# Changing a minibinder against acylphosphatase

The binder covers a helix of bacterial acylphosphatase that carries tyrosines and positively charged side chains, along with a glycine-rich loop and a neighbouring proline-containing loop.

Target sequence: MKRAEIIVNGLVQGVGFRYYVLRHAQKLGLKGYVKNLFSGEVLTVVEGEEYKIEELFNLIKIGPPMSDVKNAFIKWFEPKNEFTKFEIRY

The starting design, a 93-residue helical minibinder: DEGKRLVELMKKDPEKGADEFIKYAEGVEDPDILRNLLDELLKYVKEIEANPNVSDEEFYLNLKRMYLSYKAMKKVVKKLGGKEAEEIQFLAF

Predicted starting complex, target first:
Amino acid sequence: MKRAEIIVNGLVQGVGFRYYVLRHAQKLGLKGYVKNLFSGEVLTVVEGEEYKIEELFNLIKIGPPMSDVKNAFIKWFEPKNEFTKFEIRY
Amino acid sequence: DEGKRLVELMKKDPEKGADEFIKYAEGVEDPDILRNLLDELLKYVKEIEANPNVSDEEFYLNLKRMYLSYKAMKKVVKKLGGKEAEEIQFLAF
């Protein structure tokens, strides 16, 4: 069990980024959430197996077809085991 | 109902449908017609969101459909003058 926070900037809002993350996180069995920040960034908070979180991060760096990910950052944390699903938050 | 026809076109050819939607909306001054166009686009986006268990191919096509619907909605909302509606609706994408 690991926990990570992933932030991307670029053309990442208004392009279906959160739906892209939702689909991939669910297929990987990861728990957490993805949301748009008022800064224009997209935040993903995720818990699960480290290997699966790394795979999600690689997919996030690509992004959906209409996006243009300029920068992507990941930070690791101690797991809180606080999520039962993966969801879009507003 | 032109809104319904244009949404059906968007299902078949998202880029052509969105372009025709925007061009049609540009020529509409009646706010009741503009609100109906917005309602049809919202209905379409919600239909896509309600059916998430699709193939990868359909998923990516649906992302394009939602993106182009967003662009059309932005044009309609701008003509109506509703900045608040624009903010709320586009935060969903």

Every structure and outcome here comes from computational prediction, and no binding has been measured.

At the start, binder helix 4 lays Phe59 against target Tyr19, Tyr20 and Arg23, while binder Asp56 forms salt bridges with target Arg23 and Lys27. The binder's last three residues add backbone hydrogen bonds. Below, residues belong to the binder unless marked as the target's.

## Met66 to Ala, Tyr70 to Gly, Lys74 to Arg, Ala92 to Gly

What do these changes in helices 4 and 5 bring?

A large predicted loss. Ala66 loses methionine's packing against target Tyr19, and Gly92 loses a backbone hydrogen bond to the same residue. Positions 70 and 74 make little or no contact either way. No single change can be blamed.

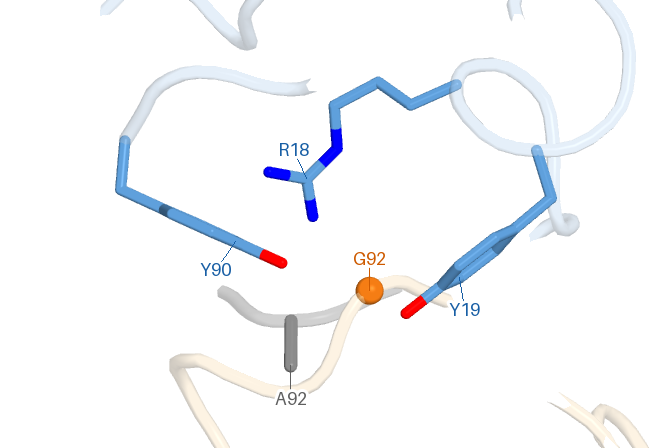
Ala92 to Gly, with the old side chain gray, the new residue orange, and target Arg18, Tyr19 and Tyr90 blue. Dashes in these pictures mark polar contacts in a single prediction; the text goes by what most predictions agree on, which may be fewer bonds.

## Leu63 to Met, Lys64 to Trp, Met66 to Tyr, Phe93 to Glu

How does a bulkier helix 4 fare with an acidic last residue?

The predicted loss is large. All three helix positions pack more extensively, and Glu93's backbone bonds to target Arg18 and Asn36 instead of Gly16. Glu49 leaves target Tyr19, but the contacts offer no clear explanation.

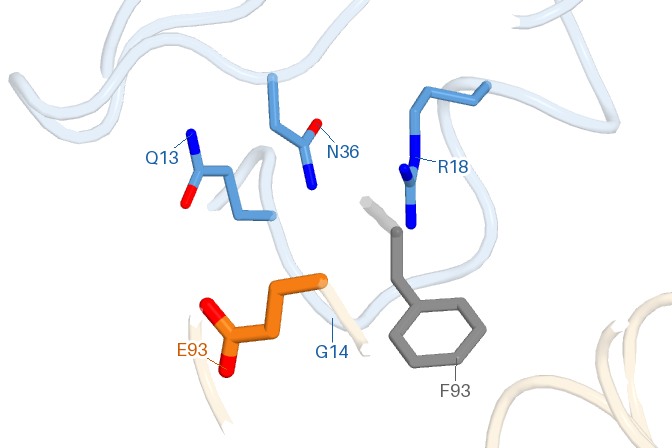
Phe93 to Glu near target Gln13, Gly14, Arg18 and Asn36, with the old binder overlaid on the new pose.

## Val54 to Glu, Phe59 to Tyr, Tyr60 to Leu, Tyr70 to Asn

What follows from altering helix 4 and the loop before it?

A large predicted loss, with no reliable placement on the target. Phe59 and Tyr60 both originally rest against target Tyr20, so disturbing this aromatic cluster may contribute.

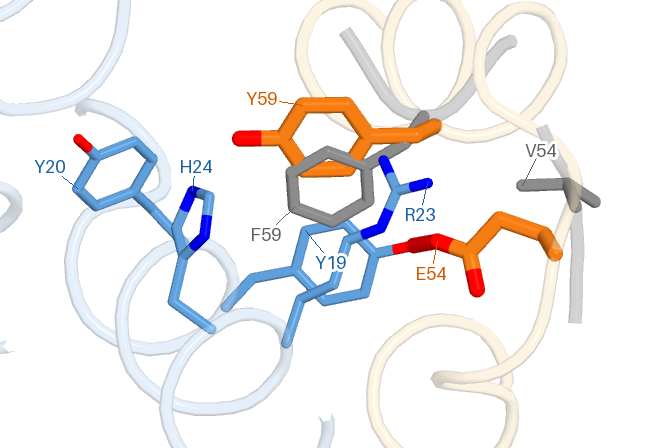
Phe59 to Tyr and Val54 to Glu, with target Tyr19, Tyr20, Arg23 and His24.

## Phe59 to Trp

Does a larger ring suit this helix 4 position?

No, it brings a large predicted loss. Phenylalanine touches target Tyr19, Tyr20 and Arg23, whereas tryptophan keeps only the arginine. The double ring probably cannot settle against the two tyrosines.

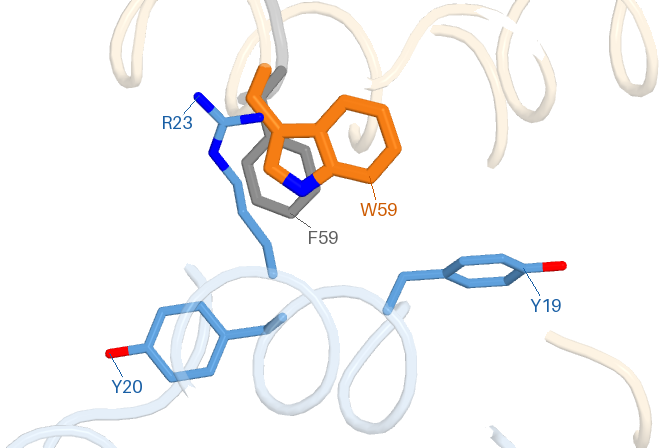
Phe59 to Trp beside target Tyr19, Tyr20 and Arg23.

## Met66 to Gln, Lys83 to Pro, Leu91 to Gln, Phe93 to Leu

What comes of changing helices 4 and 5 and the chain's end?

A predicted gain, and this variant becomes the running best. Gln66 still meets target Tyr19, Pro83 makes no lasting contact, and Gln91 gives up a backbone bond to target Arg18. Leu93's backbone bonds to target Gly14, Arg18 and Asn36 instead of Gly16.

The binder also shifts, bringing Lys46, Ile48 and Glu49 of helix 3 against target Tyr90, Tyr19 and Ile88, respectively. This broader footprint may explain the gain, though no change earns individual credit.

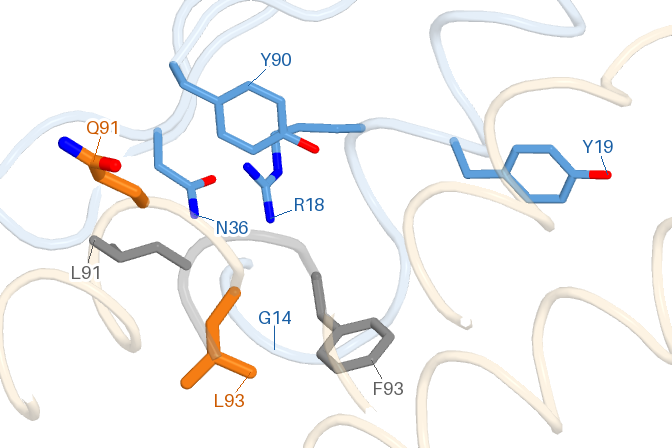
Phe93 to Leu and Leu91 to Gln, with target Gly14, Arg18, Tyr19, Asn36 and Tyr90.

## Asn51 to Phe, Val54 to Asp, Ser55 to Tyr, Gln91 to Trp

How do three loop changes combine with tryptophan in helix 5?

They give a large predicted loss and leave the binding arrangement uncertain. In the running best, the Asn51 and Val54 backbones bond to target Tyr19 and Arg23; the new side chains might distort that loop.

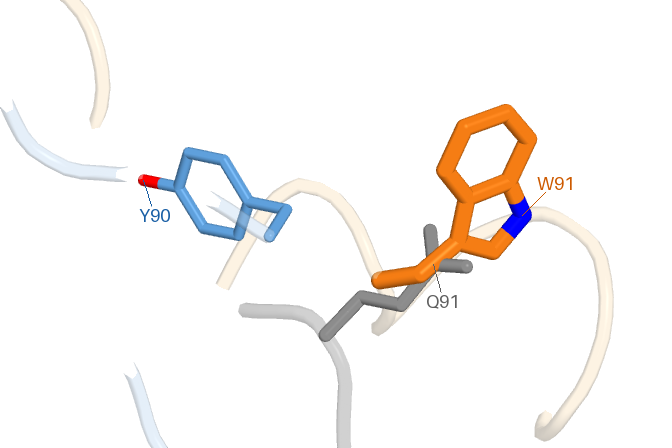
Gln91 to Trp near target Tyr90, with the variant overlaid on the earlier pose.

## Gln91 to Tyr

What does a ring at this helix 5 position do alone?

It causes a large predicted loss. Glutamine grazes target Arg18 and Tyr90, while tyrosine holds no contact. The binder moves and helix 3 loses its three new packing contacts, suggesting an indirect effect.

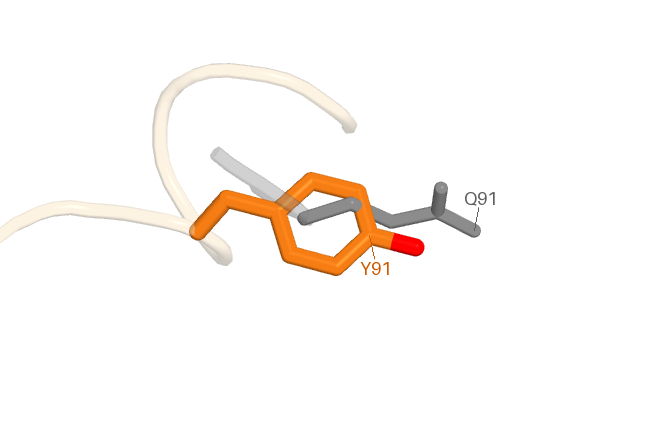
Gln91 to Tyr, with the old binder overlaid on the new pose and no target residue near enough to draw.

## Glu49 to Met, Asp56 to Ser, Leu63 to Phe, Leu93 to Arg

What happens when two acids and two leucines across the interface are replaced?

A large predicted loss follows, with no dependable pose. Removing acids and adding arginine may suit this positive surface poorly. Phenylalanine could also crowd Leu63's place among target Gly16, Tyr19, Tyr20 and Pro64.

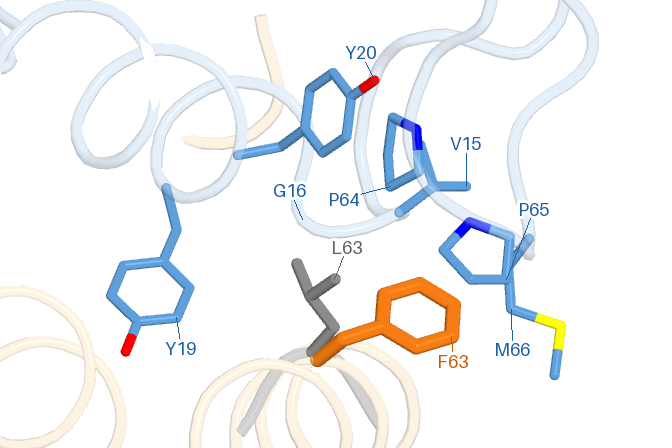
Leu63 to Phe, overlaid on the earlier pose, near target Gly16, Tyr19, Tyr20 and Pro64.

## Ala92 to Gly

How much does one methyl group in helix 5 matter?

Removing it gives a large predicted loss. The backbone bond to target Arg18 disappears, the binder shifts, and helix 3 again loses packing. Glycine's flexibility plausibly loosens the end of helix 5.

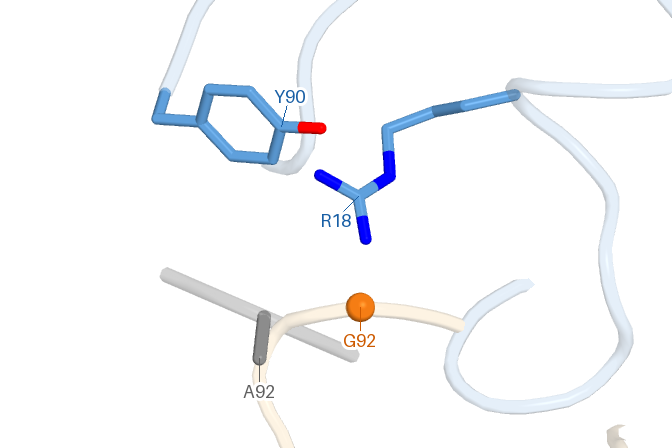
Ala92 to Gly near target Arg18 and Tyr90.

## Tyr70 to Asn

How does a small amide compare with a ring in helix 4?

It yields a predicted gain and joins the running best. Asn70 still touches target Gly14 but drops tyrosine's hydrogen bond to target Arg18. Glu49 now forms a salt bridge with that arginine and packs against target Tyr19, although Leu93 loses two backbone bonds. Removing the ring may free the arginine for a charged partner. The same change appeared in an earlier losing variant, so a group's outcome need not describe its members.

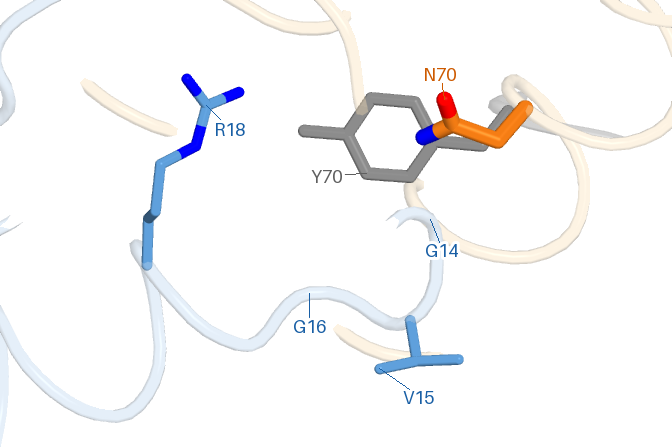
Tyr70 to Asn beside target Gly14, Val15, Gly16 and Arg18.

## Glu49 to Val, Leu63 to Tyr, Gln91 to Leu, Ala92 to Ile

What do these mostly hydrophobic replacements in helices 3 to 5 produce?

A large predicted loss. Tyr63 adds hydrogen bonds to the backbone of target Val15 and Met66, but Val49 cannot keep the salt bridge to target Arg18 or the hydrogen bond to target Tyr90. Those losses may outweigh the additions.

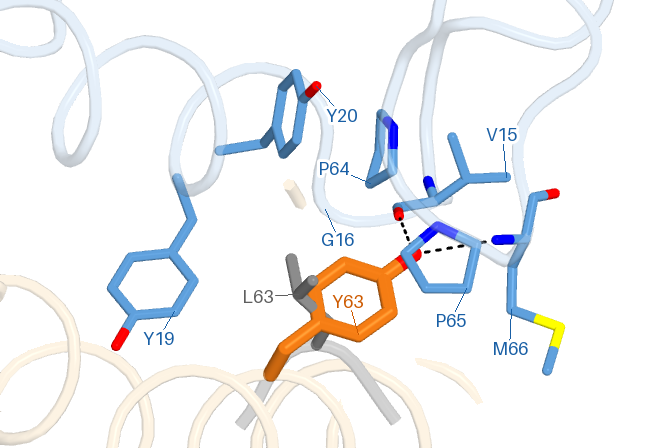
Leu63 to Tyr among target Val15, Gly16, Tyr19, Pro64 and Met66.

## Phe90 to Asn

Can asparagine stand in for this helix 5 ring?

No, the predicted loss is large. Phe90 lies against target Asn36, Leu37 and Phe38, while asparagine makes no stable contact. It is probably too short and polar for this largely hydrophobic patch.

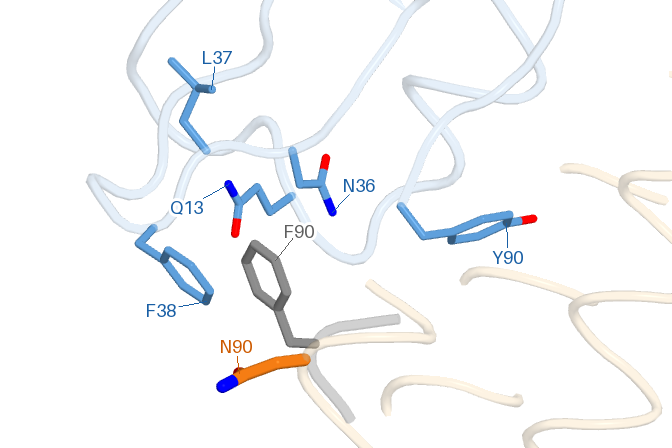
Phe90 to Asn near target Asn36, Leu37 and Phe38.

## Pro52 to Arg

How does a flexible, charged residue fare in the loop before helix 4?

It brings a predicted loss. Arginine keeps contact with target Leu22 and reaches target Gln26 and Phe86, but loses proline's packing and backbone bond with target Arg23. Proline's rigidity may help position the loop.

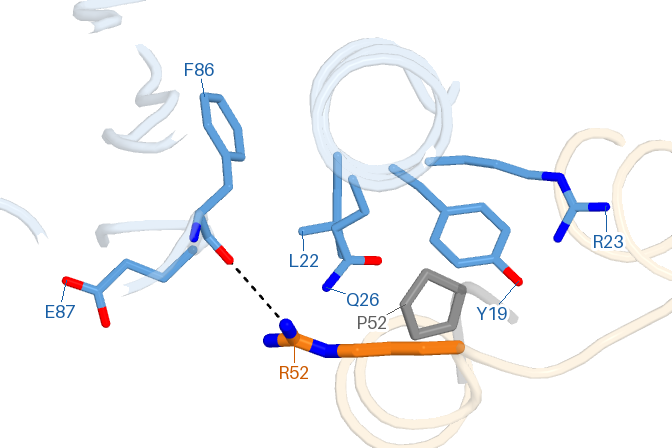
Pro52 to Arg with target Leu22, Arg23, Gln26 and Phe86.

## Ser55 to Phe

What about an aromatic ring in the same loop?

This too is a predicted loss. Either residue only brushes target Arg23, so local contacts do not explain it. Farther away, Glu49 stops packing against target Tyr19.

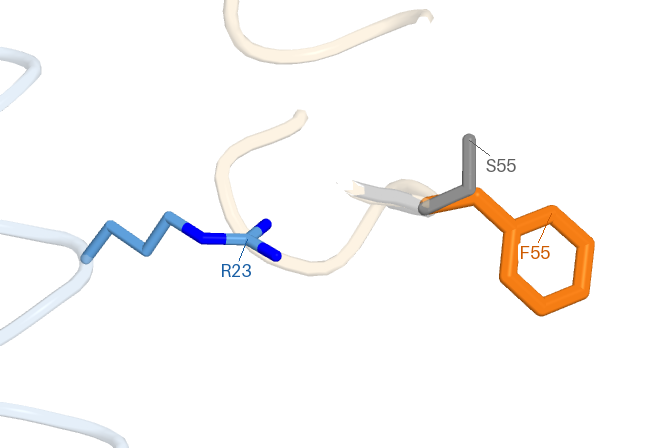
Ser55 to Phe beside target Arg23.

## Val54 to Trp, Asp56 to Arg, Phe59 to Met, Ala92 to Ile

What results from a charge reversal in helix 4 and three hydrophobic swaps?

A large predicted loss, and the binder cannot be placed with confidence. Arg56 would put a positive charge where aspartate pairs with target Arg23, and Met59 removes the ring beside it. Either could contribute.

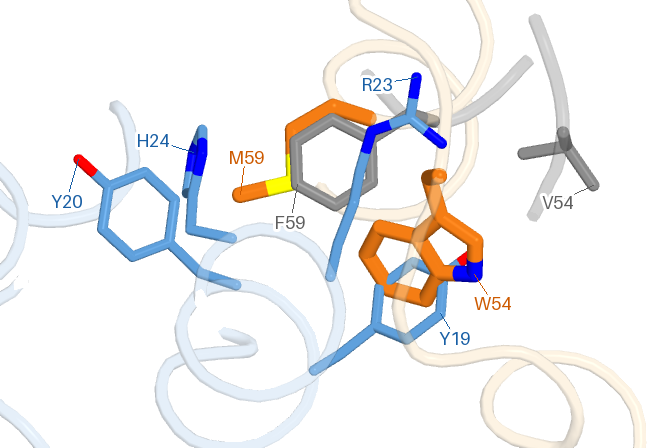
Phe59 to Met and Val54 to Trp, overlaid on the earlier pose, with target Tyr19, Tyr20, Arg23 and His24.

## Tyr67 to Leu

Does this helix 4 position need its ring?

Apparently not: the prediction is essentially unchanged, and the running best keeps tyrosine. Both residues pack against target Val15 and Met66, suggesting that hydrophobic bulk suffices.

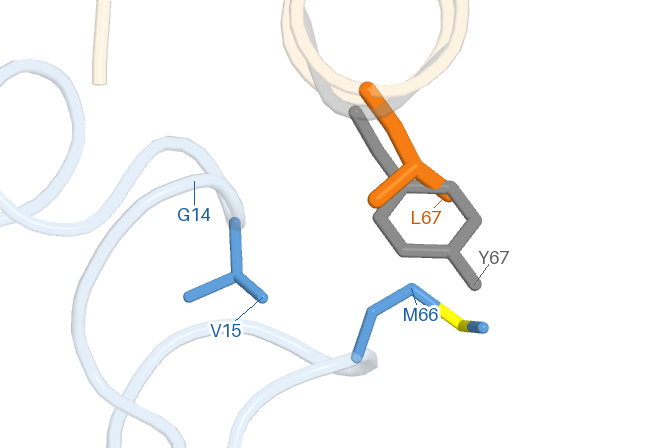
Tyr67 to Leu near target Gly14, Val15 and Met66.

## Leu93 to Phe

What does restoring the original last residue do?

It produces a large predicted loss. Phenylalanine keeps the contacts with target Gly14 and adds a backbone bond to target Asn36. However, Lys46 and Glu49 lose their packing against target Tyr90 and Tyr19, so the ring may subtly change how the binder sits.

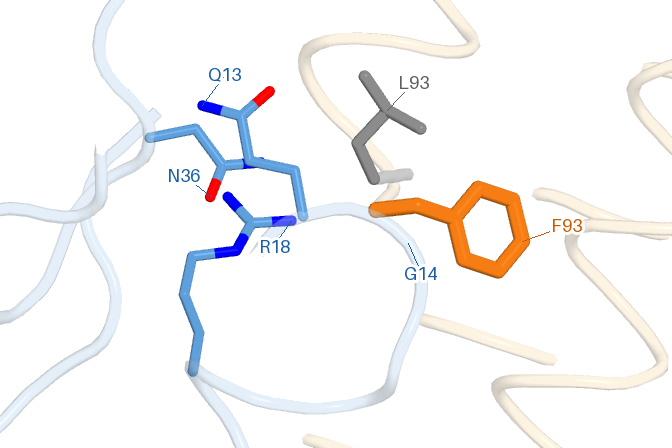
Leu93 to Phe beside target Gln13, Gly14, Arg18 and Asn36.

## The final design and what the target wants

The overall best carries Met66 to Gln, Tyr70 to Asn, Lys83 to Pro, Leu91 to Gln and Phe93 to Leu. It shows a large predicted gain over the start, with a confidently modelled interface.

Final sequence: DEGKRLVELMKKDPEKGADEFIKYAEGVEDPDILRNLLDELLKYVKEIEANPNVSDEEFYLNLKRQYLSNKAMKKVVKKLGGPEAEEIQFQAL

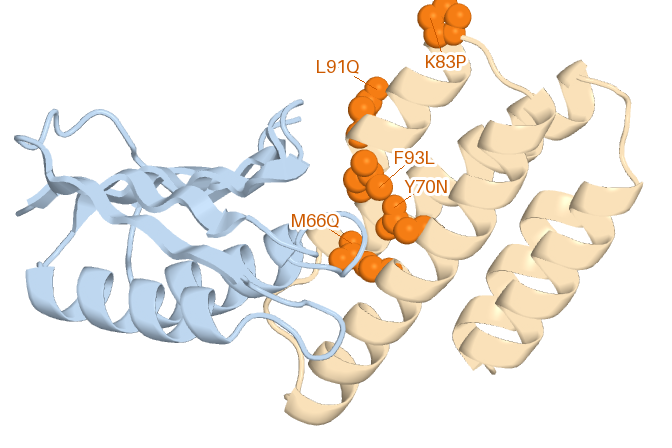
The final complex, with the target pale blue, the binder pale orange and the changed side chains as orange spheres.

The predictions favor well-fitted hydrophobic side chains: Phe59 and Leu63 against target Tyr19 and Tyr20, Phe90 over target Leu37 and Phe38, and tyrosine or leucine at position 67. They also favor acids at positions 49 and 56, facing target Arg18 and Arg23, although these positions and Leu63 are only changed in groups.

Around this core, they favor Pro52 and a small Ser55 in the loop, a compact Asn70 beside target Gly14, and a chain ending in Gln91, Ala92 and Leu93. They disfavor tryptophan at 59, asparagine at 90, glycine at 92, arginine near target Arg23, and the aromatic rings tried at 55, 91 and 93. Extra contacts at one position are a poor guide when contacts elsewhere are lost.